Mutations in an antibody Fv against a YebG family protein

The starting design is an antibody Fv that finds no convincing position on its target, a YebG family protein from Gammaproteobacteria. Every structure here, and every gain, loss or tie, is computed rather than measured.

Target sequence: MAVEVQYRVVRNGIEKMTFTNKKEADAYDRLLDLAEHIETVLEQAPVSLNEQDREALALFLAQHQAELSGPKKTPARKAAKTAPEAAKAVA

Starting design: VH: QVQLVQSGAEVKKPGASVKVSCKASGYYFGLYNINWVRQAPGQGLEWMGDIYAVIGNAQYDKKFQGRVTMTRDTSISTAYMELSRLRSDDTAVYYCARDNRLSRYDPSMDVWGQGTTVTVSS VL: DIQMTQSPSFLSASVGDRVTITCRASQGIGKFLAWYQQKPEKAPKRLIYAASSLQSGVPSRFSGSGSGTEFTLTISSLQPEDFATYYCQQGYTVQLTFGQGTKLEIK

Computed backbone of the complex, before any changes:
């Protein structure tokens, strides 16, 4: 038996995910914030998306935020062997 | 055309380990968790745990804590479940199934692998 | 852990019947419940998520309702291909749990 530290991300009262690393939990929470914002923007898009596809697209775009600032920036190099980075605000 | 394809059937002796693979295709692997669910012959579904593909953190049901390890390799969109110190009552079909815990919908499994039969016998 | 109890465990019905399967949670889970159908020797298939949302491609004769601790899956006009075992699953906590299953037999 050992002491275990967990960081639980809860949204709208629902347990979304548990992490053992605070930095990862915070990144996940920020990703969800950005995705929710993108989803509201996509509701105004001139194409018809069902609710699940809109949410998935928003999450994908949130995860790739760094790549959206212009054509061909460097983020692809750092993601070659790992899952895509959690989306971050890019200045 | 979202698809999860699992490795083939395994026959093991008590005390051994088994590692089942689950290869994903047709979607962005990083958006989803991969759950592992088993079903003993004639029995119901039993959740074992999941792994979040982006970060690789895993969560296990307490029944399997200490015997199960869930991993993934994002470069080939593949998740793995390893169960150690096998017993005869670990004989079951083992499924992988994705859910979207990033989604505002509750975690539930929309796409399932075909299942991997693991038989543990003397 | 949240316990999920299905009722009945076995159900026999005729083609064309209205069938109702219930699922009770040991504590409130809001609307965070899914329903699965499993045919013999096949993987489960999601029918309903968020208690009442129909999975794309699932026939409209399937519907779900409920919130809190009591949930139902309804098949409005049973078809021969609906012979299967049905499971509910709560998604309210990180630890996901299934009901014990309801085997639906035709006739």
């Amino acid at each position: 038996m050992a002491v275990e530290v967990q960081y639980r991300v809860v949204r709208n009262g629902i347990e979304k995910m548990t992490f053992t690393n605070k930095k990862e939990a915070d990144a996940y929470d920020r990703l969800l914030d950005l995705a929710e914002h993108i989803e509201t923007v996509l509701e105004q898009a001139p194409v018809s998306l069902n609710e699940q596809d809109r949410e998935a697209l928003a999450l994908f775009l949130a995860q790739h935020q760094a790549e959206l600032s212009g054509p061909k920036k460097t983020p692809a190099r750092k993601a070659a062997k790992t899952a895509p980075e959690a989306a971050k605000a890019v200045a | 055309q979202v698809q999860l394809v699992q490795s083939g059937a395994e026959v093991k002796k008590p005390g051994a380990s088994v590692k089942v693979s689950c290869k994903a295709s047709g979607y962005y692997f990083g958006l989803y968790n991969i759950n592992w669910v088993r079903q003993a012959p004639g029995q119901g579904l039993e959740w074992m745990g999941d792994i979040y593909a982006v970060i690789g953190n895993a969560q296990y049901d307490k029944k399997f804590q200490g015997r199960v390890t869930m991993t993934r390799d994002t470069s080939i969109s593949t998740a793995y479940m390893e169960l150690s110190r096998l017993r005869s009552d670990d004989t079951a079909v083992y499924y992988c199934a994705r859910d979207n815990r990033l989604s505002r919908y509750d975690p539930s499994m929309d796409v399932w692998g075909q299942g991997t039969t693991v038989t543990v016998s003397s | 852990d949240i316990q999920m109890t299905q009722s009945p465990s076995f159900l026999s019905a005729s083609v064309g019947d209205r069938v109702t399967i219930t699922c009770r949670a040991s504590q409130g889970i809001g609307k965070f419940l899914a329903w699965y159908q499993q045919k013999p020797e096949k993987a489960p298939k999601r029918l309903i998520y968020a208690a009442s949302s129909l999975q794309s491609g699932v026939p409209s004769r399937f519907s779900g309702s409920g919130s809190g601790t009591e949930f139902t899956l309804t098949i409005s006009s049973l078809q021969p291909e609906d012979f299967a075992t049905y499971y509910c699953q709560q998604g309210y906590t990180v630890q996901l749990t299934f009901g014990q299953g309801t085997k639906l037999e035709i006739k």

Numbering runs sequentially along each chain, and binder residues are marked heavy or light. Each trial is built on and compared with the working design, the best variant up to that point.

In trial 1, heavy R101S is predicted to be unfavorable for binding. It removes a long, positive side chain from CDR-H3, but neither version docks reliably, so contacts cannot explain the loss. The start remains the working design.

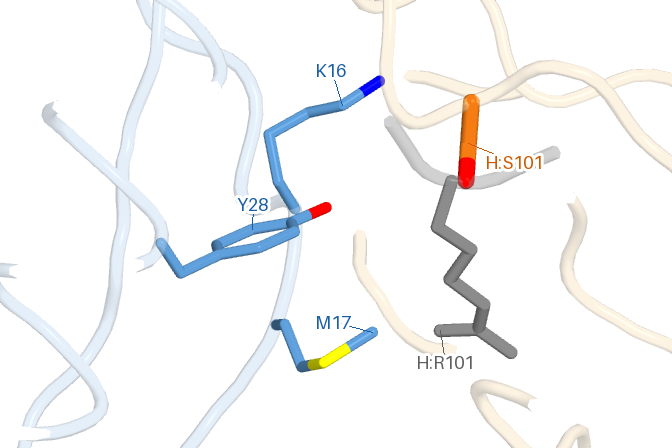
Heavy R101S, with the old side chain gray, the new one orange, and target Lys16, Met17 and Tyr28 blue. Each close-up shows one of several predicted models, with close polar atoms joined by dashes; the text counts only contacts that most of the models share.

Trial 2 modifies the binder through light V94Q, and its predicted affinity holds roughly steady. This CDR-L3 side chain becomes longer and polar, but the pose is still unresolved. The valine stays.

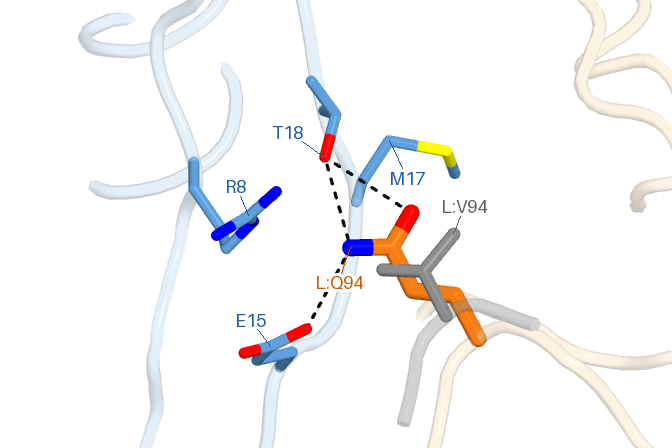
Light V94Q with target Arg8, Glu15, Met17 and Thr18.

In trial 3, light F32V and Y92F are predicted to make a far better binder, and both enter the working design. A defined pose emerges: light Val32 in CDR-L1 rests on target Ile14, while light Phe92 in CDR-L3 covers target Gly13 and Ile14 and forms a backbone-to-backbone hydrogen bond with target Glu15. Less bulk may let these loops settle against the target strand, though this trial cannot apportion the credit.

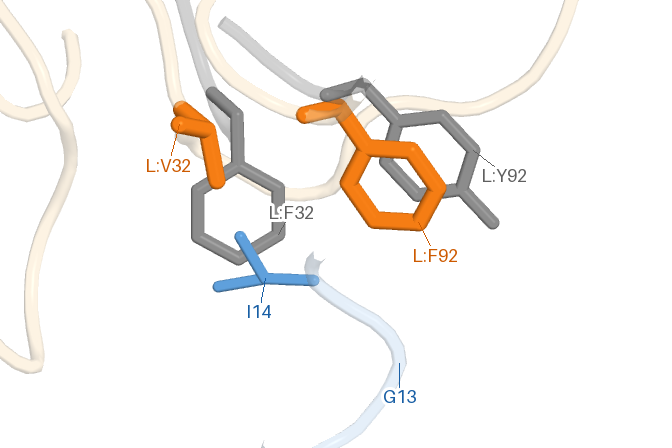
Light F32V and Y92F with target Gly13 and Ile14.

Trial 4 evaluates heavy V54D with A58T, and the computed call is favorable. Both lie in CDR-H2. Heavy Asp54 only grazes target Gln63, as the valine did, and heavy Thr58 brushes target Thr18, where alanine had no lasting contact. Such marginal contacts hardly explain the gain. Both mutations are carried forward.

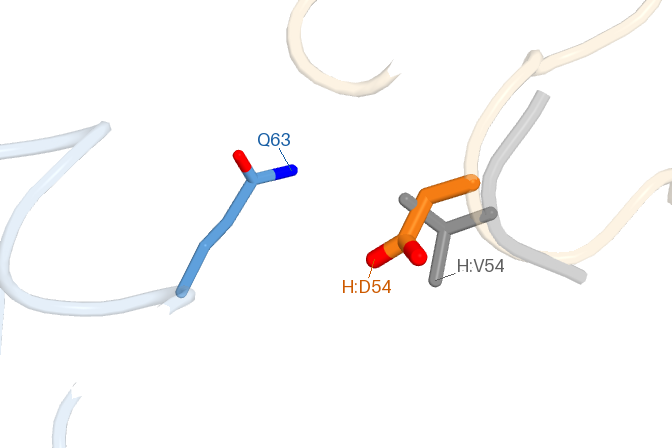
Heavy V54D with target Gln63.

If heavy N33F is made, as in trial 5, binding is expected to be far better. The asparagine in CDR-H1 scarcely reaches target Met17, whereas phenylalanine packs against it, a good pairing of aromatic ring and methionine. The pose shifts: heavy Tyr52 and Asp54 gain hydrogen bonds to target Tyr28, and the aspartate also settles against target Gln63. Heavy Arg101 leaves target Met17, and heavy Leu102 leaves target Tyr28 and Leu32. The new packing and bonds apparently outweigh those losses, and the mutation joins the working design.

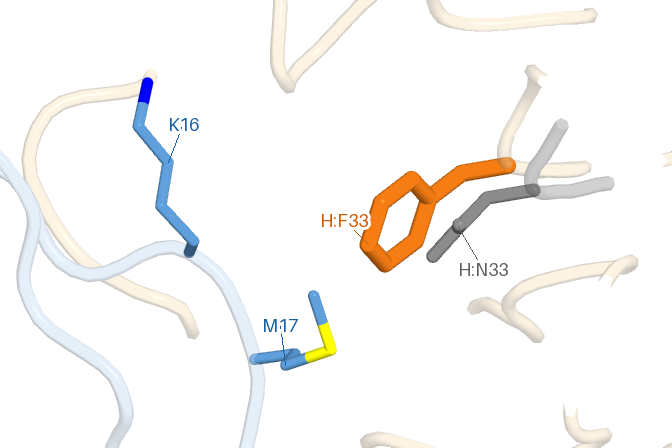
Heavy N33F with target Lys16 and Met17.

In trial 6, the reversion light F92Y is predicted to be neutral. Tyrosine keeps the phenylalanine's contacts and adds a hydrogen bond to the backbone of target Gly13, with no evident benefit. This suggests that light F32V mattered more in trial 3, although the background has since changed. Light Phe92 stays.

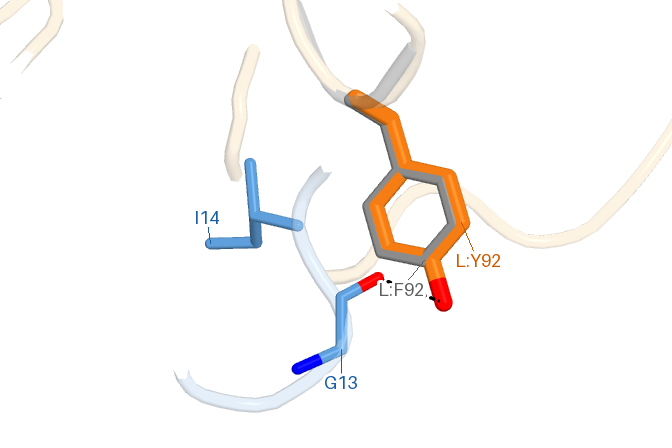
Light F92Y with target Gly13 and Ile14, the old binder laid onto the new pose.

Trial 7 introduces heavy T58A and Y105R, and modelled affinity is about level. Heavy position 58 skims target Thr18 either way. Heavy Tyr105 lies against target Glu51, Gln52 and Glu55, while arginine forms salt bridges with target Glu39, Glu51 and Glu55. That suits an acidic patch, but the new charge sits near target Arg54, and heavy Arg104 loses its own bridge to target Glu55, so the effects may cancel. Neither mutation is kept.

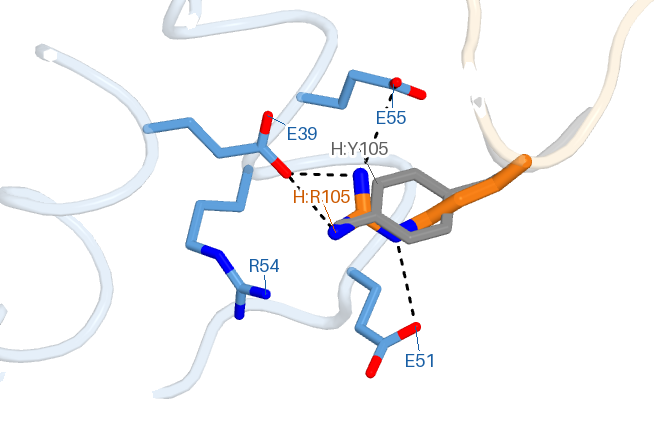
Heavy Y105R with target Glu39, Glu51, Arg54 and Glu55, the old binder laid onto the new pose.

Against the working design, heavy F33L with light F92Y in trial 8 is predicted to give a far poorer binder. Leucine still meets target Met17, but the pose moves, and the hydrogen bonds from heavy Tyr52 and Asp54 to target Tyr28 disappear. Since light F92Y alone is neutral, the leucine is the likely cause, perhaps because it cannot seat the Fv as a flat ring does. The pair is dropped.

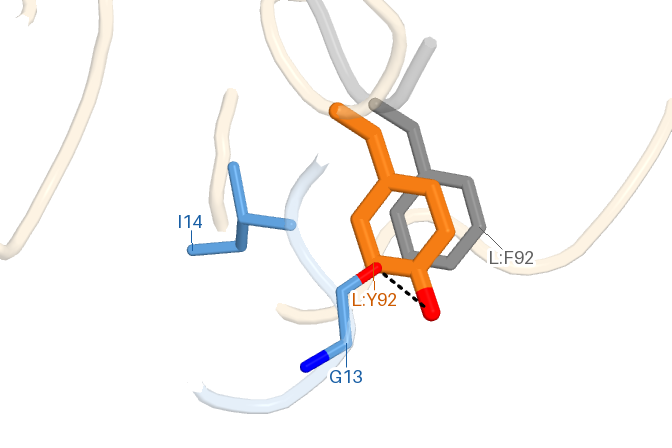
Light F92Y with target Gly13 and Ile14.

Trial 9 tests light V94T, and the computed verdict is neutral. Threonine has nearly the shape of valine and keeps both the backbone hydrogen bond to target Glu15 and the packing against target Glu15, Met17 and Thr18. Its hydroxyl seems to add nothing, and valine remains.

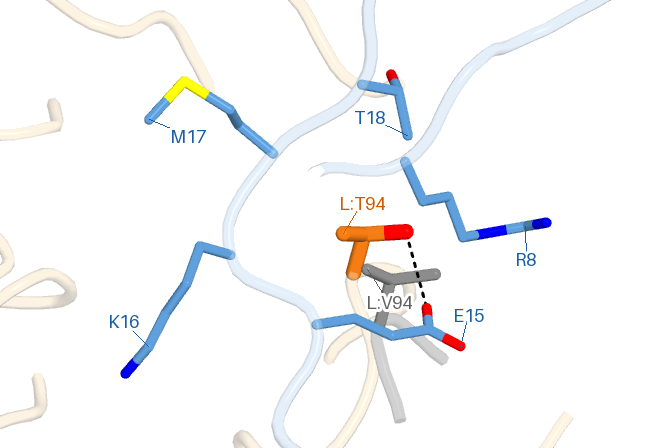
Light V94T with target Arg8 and Glu15 through Thr18.

With light Y49I and T93Y, in trial 10, binding is expected to be far poorer. Light Tyr49, in the framework, has a glancing contact with target Gln52 that isoleucine lacks, while light position 93 lies against target Glu15 either way. The pose shifts and heavy Asp54 stops packing against target Gln63. These modest changes do not readily explain so large a loss, and both mutations are discarded.

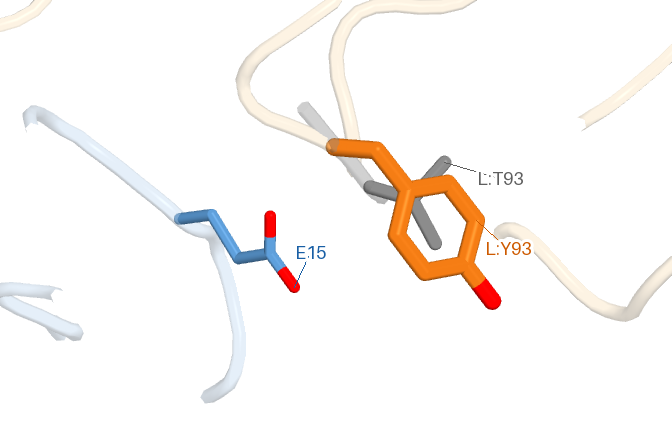
Light T93Y with target Glu15.

In trial 11, heavy L102N is predicted to be unfavorable. Leucine rests on target Lys16 and Met17, whereas asparagine hydrogen-bonds to target Tyr28 and lies against target Leu32 and Leu59. In the altered pose, heavy Tyr52 and Asp54 lose their bonds to that tyrosine. One new polar contact seems a poor exchange for the CDR-H2 network, and leucine stays.

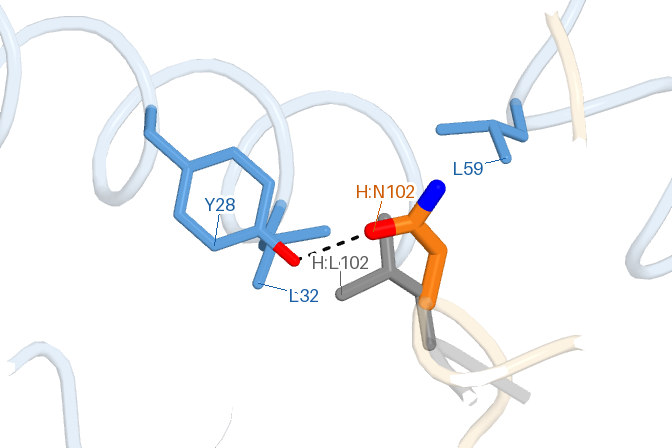
Heavy L102N with target Tyr28, Leu32 and Leu59, the old binder laid onto the new pose.

Trial 12 brings in heavy G30Y and Y105K, and predicted affinity falls sharply. The backbone of heavy Gly30 hydrogen-bonds to target Gln63, while tyrosine merely skims that helix. Heavy Lys105 gains a salt bridge to target Glu51 but gives up target Gln52. The pose changes, and heavy Tyr28 loses its packing with target Phe60 and its bond to target His64. Bulk in place of glycine may displace CDR-H1, but the lysine could also contribute. Neither is retained.

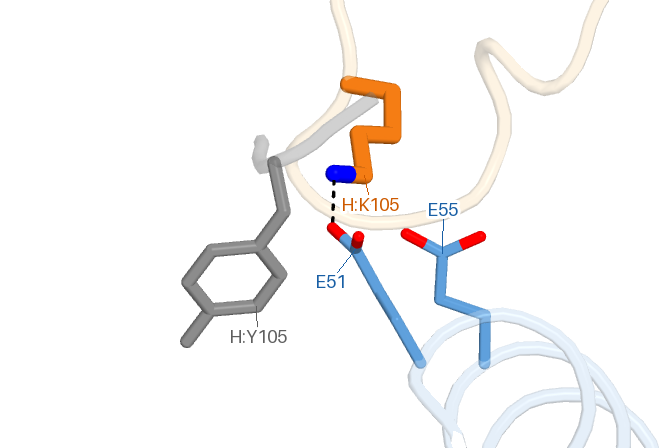
Heavy Y105K with target Glu51 and Glu55, the old binder laid onto the new pose.

In trial 13, heavy Y28E and I55V are predicted to leave a much poorer binder. Heavy Tyr28 lies against target Phe60 and His64, where glutamate finds no stable partner. Heavy Ile55 packs against target Phe19 and Tyr28, whereas the shorter valine only brushes target Glu24. The Fv shifts, and either lost patch of aromatic packing could account for the decline. The working design stands.

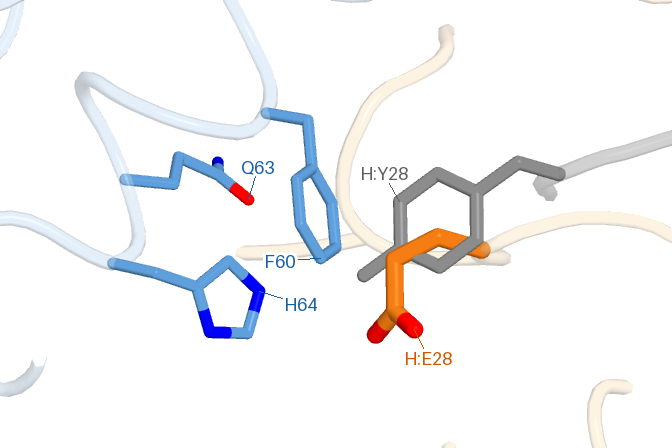
Heavy Y28E with target Phe60, Gln63 and His64.

Trial 14 assesses light F92E with V94P, and the prediction is strongly unfavorable. Glutamate loses the ring's packing against target Gly13 and Ile14, along with the backbone bond to target Glu15. Proline, which has no amide hydrogen, still touches that target glutamate but loses the hydrogen bond to it and the packing with target Met17 and Thr18. The pose shifts, probably because CDR-L3 has loosened its grip on the strand. Both are set aside.

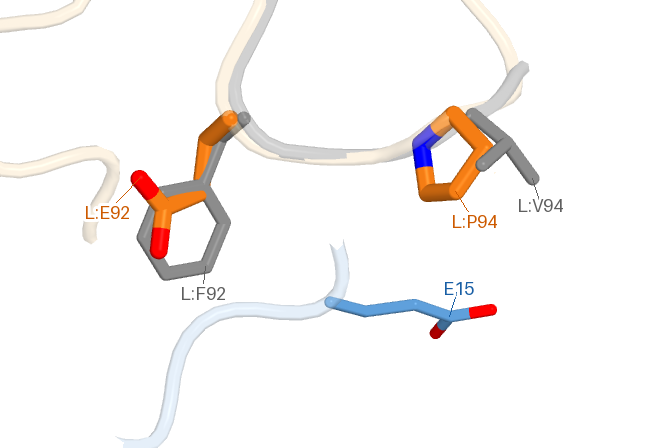
Light F92E and V94P with target Glu15, the old binder laid onto the new pose.

If heavy L31M and light V94Q are made, as in trial 15, binding is expected to be poorer. Methionine touches target Ala56, Leu59 and Phe60 just as leucine does, and glutamine trades packing against target Glu15 for hydrogen bonds to target Thr18. The cost may lie elsewhere, as heavy Gln59 leaves target Met17 and heavy Arg101 loses a bond to the backbone of target Lys16. Trial 2 had no defined pose, so it cannot clear the glutamine. Neither mutation is kept.

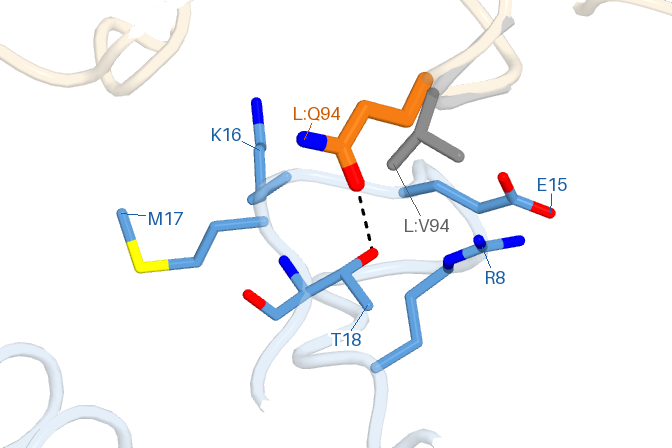
Light V94Q with target Arg8 and Glu15 through Thr18, the old binder laid onto the new pose.

In trial 16, heavy N57H is computed to be unfavorable. Histidine keeps the bond to the backbone of target Thr18 and adds packing against target Met17 and Phe19. However, heavy Leu102 loses target Met17, and heavy Asp54 and Arg101 each lose a hydrogen bond. The larger ring may gain its contacts at their expense, and asparagine stays.

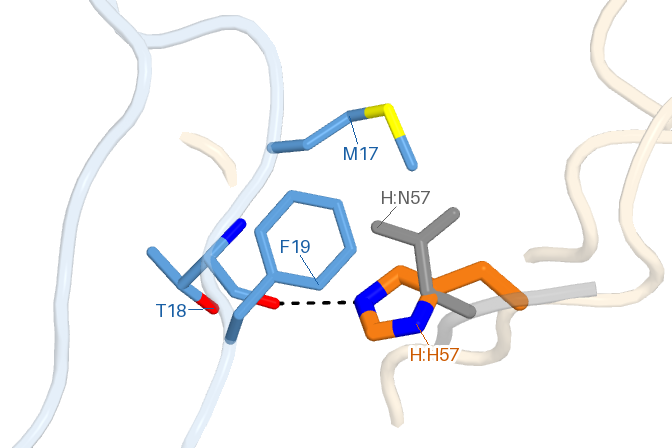
Heavy N57H with target Met17, Thr18 and Phe19.

Trial 17 changes the binder through heavy Q59T and R104N, and predicted affinity holds about steady. Heavy Thr59 replaces packing against target Met17 and Thr18 with a hydrogen bond to the latter. Heavy Asn104 loses the salt bridges to target Glu39 and Glu55 but keeps its backbone hydrogen bond. New contacts, from heavy Thr58 to target Thr18 and light Val94 to target Arg8, may compensate. The working design is unchanged.

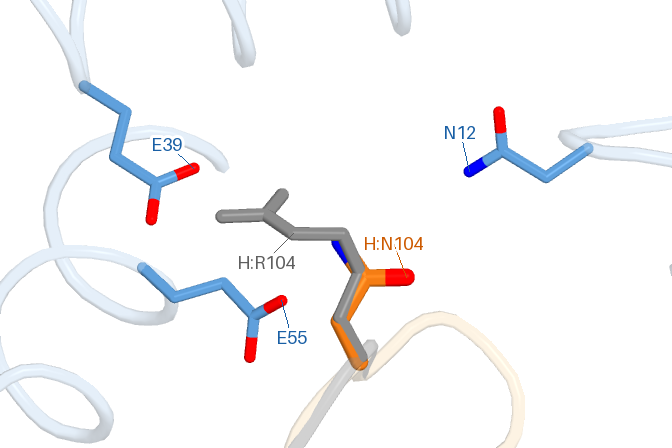
Heavy R104N with target Asn12, Glu39 and Glu55.

The best design overall comes from trial 5 and carries light F32V and Y92F with heavy N33F, V54D and A58T. It has a confidently modelled interface and is predicted to bind far better than the start.

Final design: VH: QVQLVQSGAEVKKPGASVKVSCKASGYYFGLYFINWVRQAPGQGLEWMGDIYADIGNTQYDKKFQGRVTMTRDTSISTAYMELSRLRSDDTAVYYCARDNRLSRYDPSMDVWGQGTTVTVSS VL: DIQMTQSPSFLSASVGDRVTITCRASQGIGKVLAWYQQKPEKAPKRLIYAASSLQSGVPSRFSGSGSGTEFTLTISSLQPEDFATYYCQQGFTVQLTFGQGTKLEIK

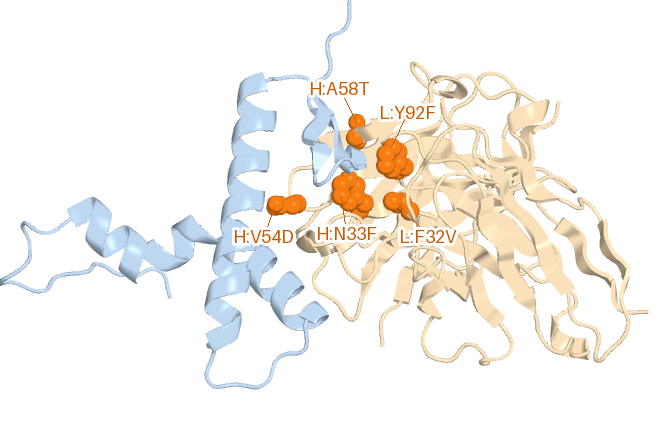
The final complex, with the target pale blue, the binder pale orange and side chains that differ from the start as orange spheres.

The predictions favor a binder that grips both the target segment from Gly13 to Phe19 and the neighboring helices. The clearest preference is for phenylalanine at heavy 33, against target Met17, accompanied by hydrogen bonds from heavy Tyr52 and Asp54 to target Tyr28 and Gln63. Leucine is preferred to asparagine at heavy 102, and asparagine to histidine at heavy 57. On the light chain, the favored combination is a small hydrophobic residue at 32, an aromatic at 92, and valine or threonine at 94.

Paired mutations suggest, less firmly, keeping tyrosine at heavy 28, glycine at heavy 30, the aliphatic heavy Leu31 and Ile55, and light Tyr49 and Thr93. Extra salt bridges from CDR-H3 bring no clear predicted benefit. The models disfavor variants that put glutamate in place of a packing ring, put proline where the backbone bonds to the target, or gain a local contact while breaking the hydrogen bonds from CDR-H2 to target Tyr28.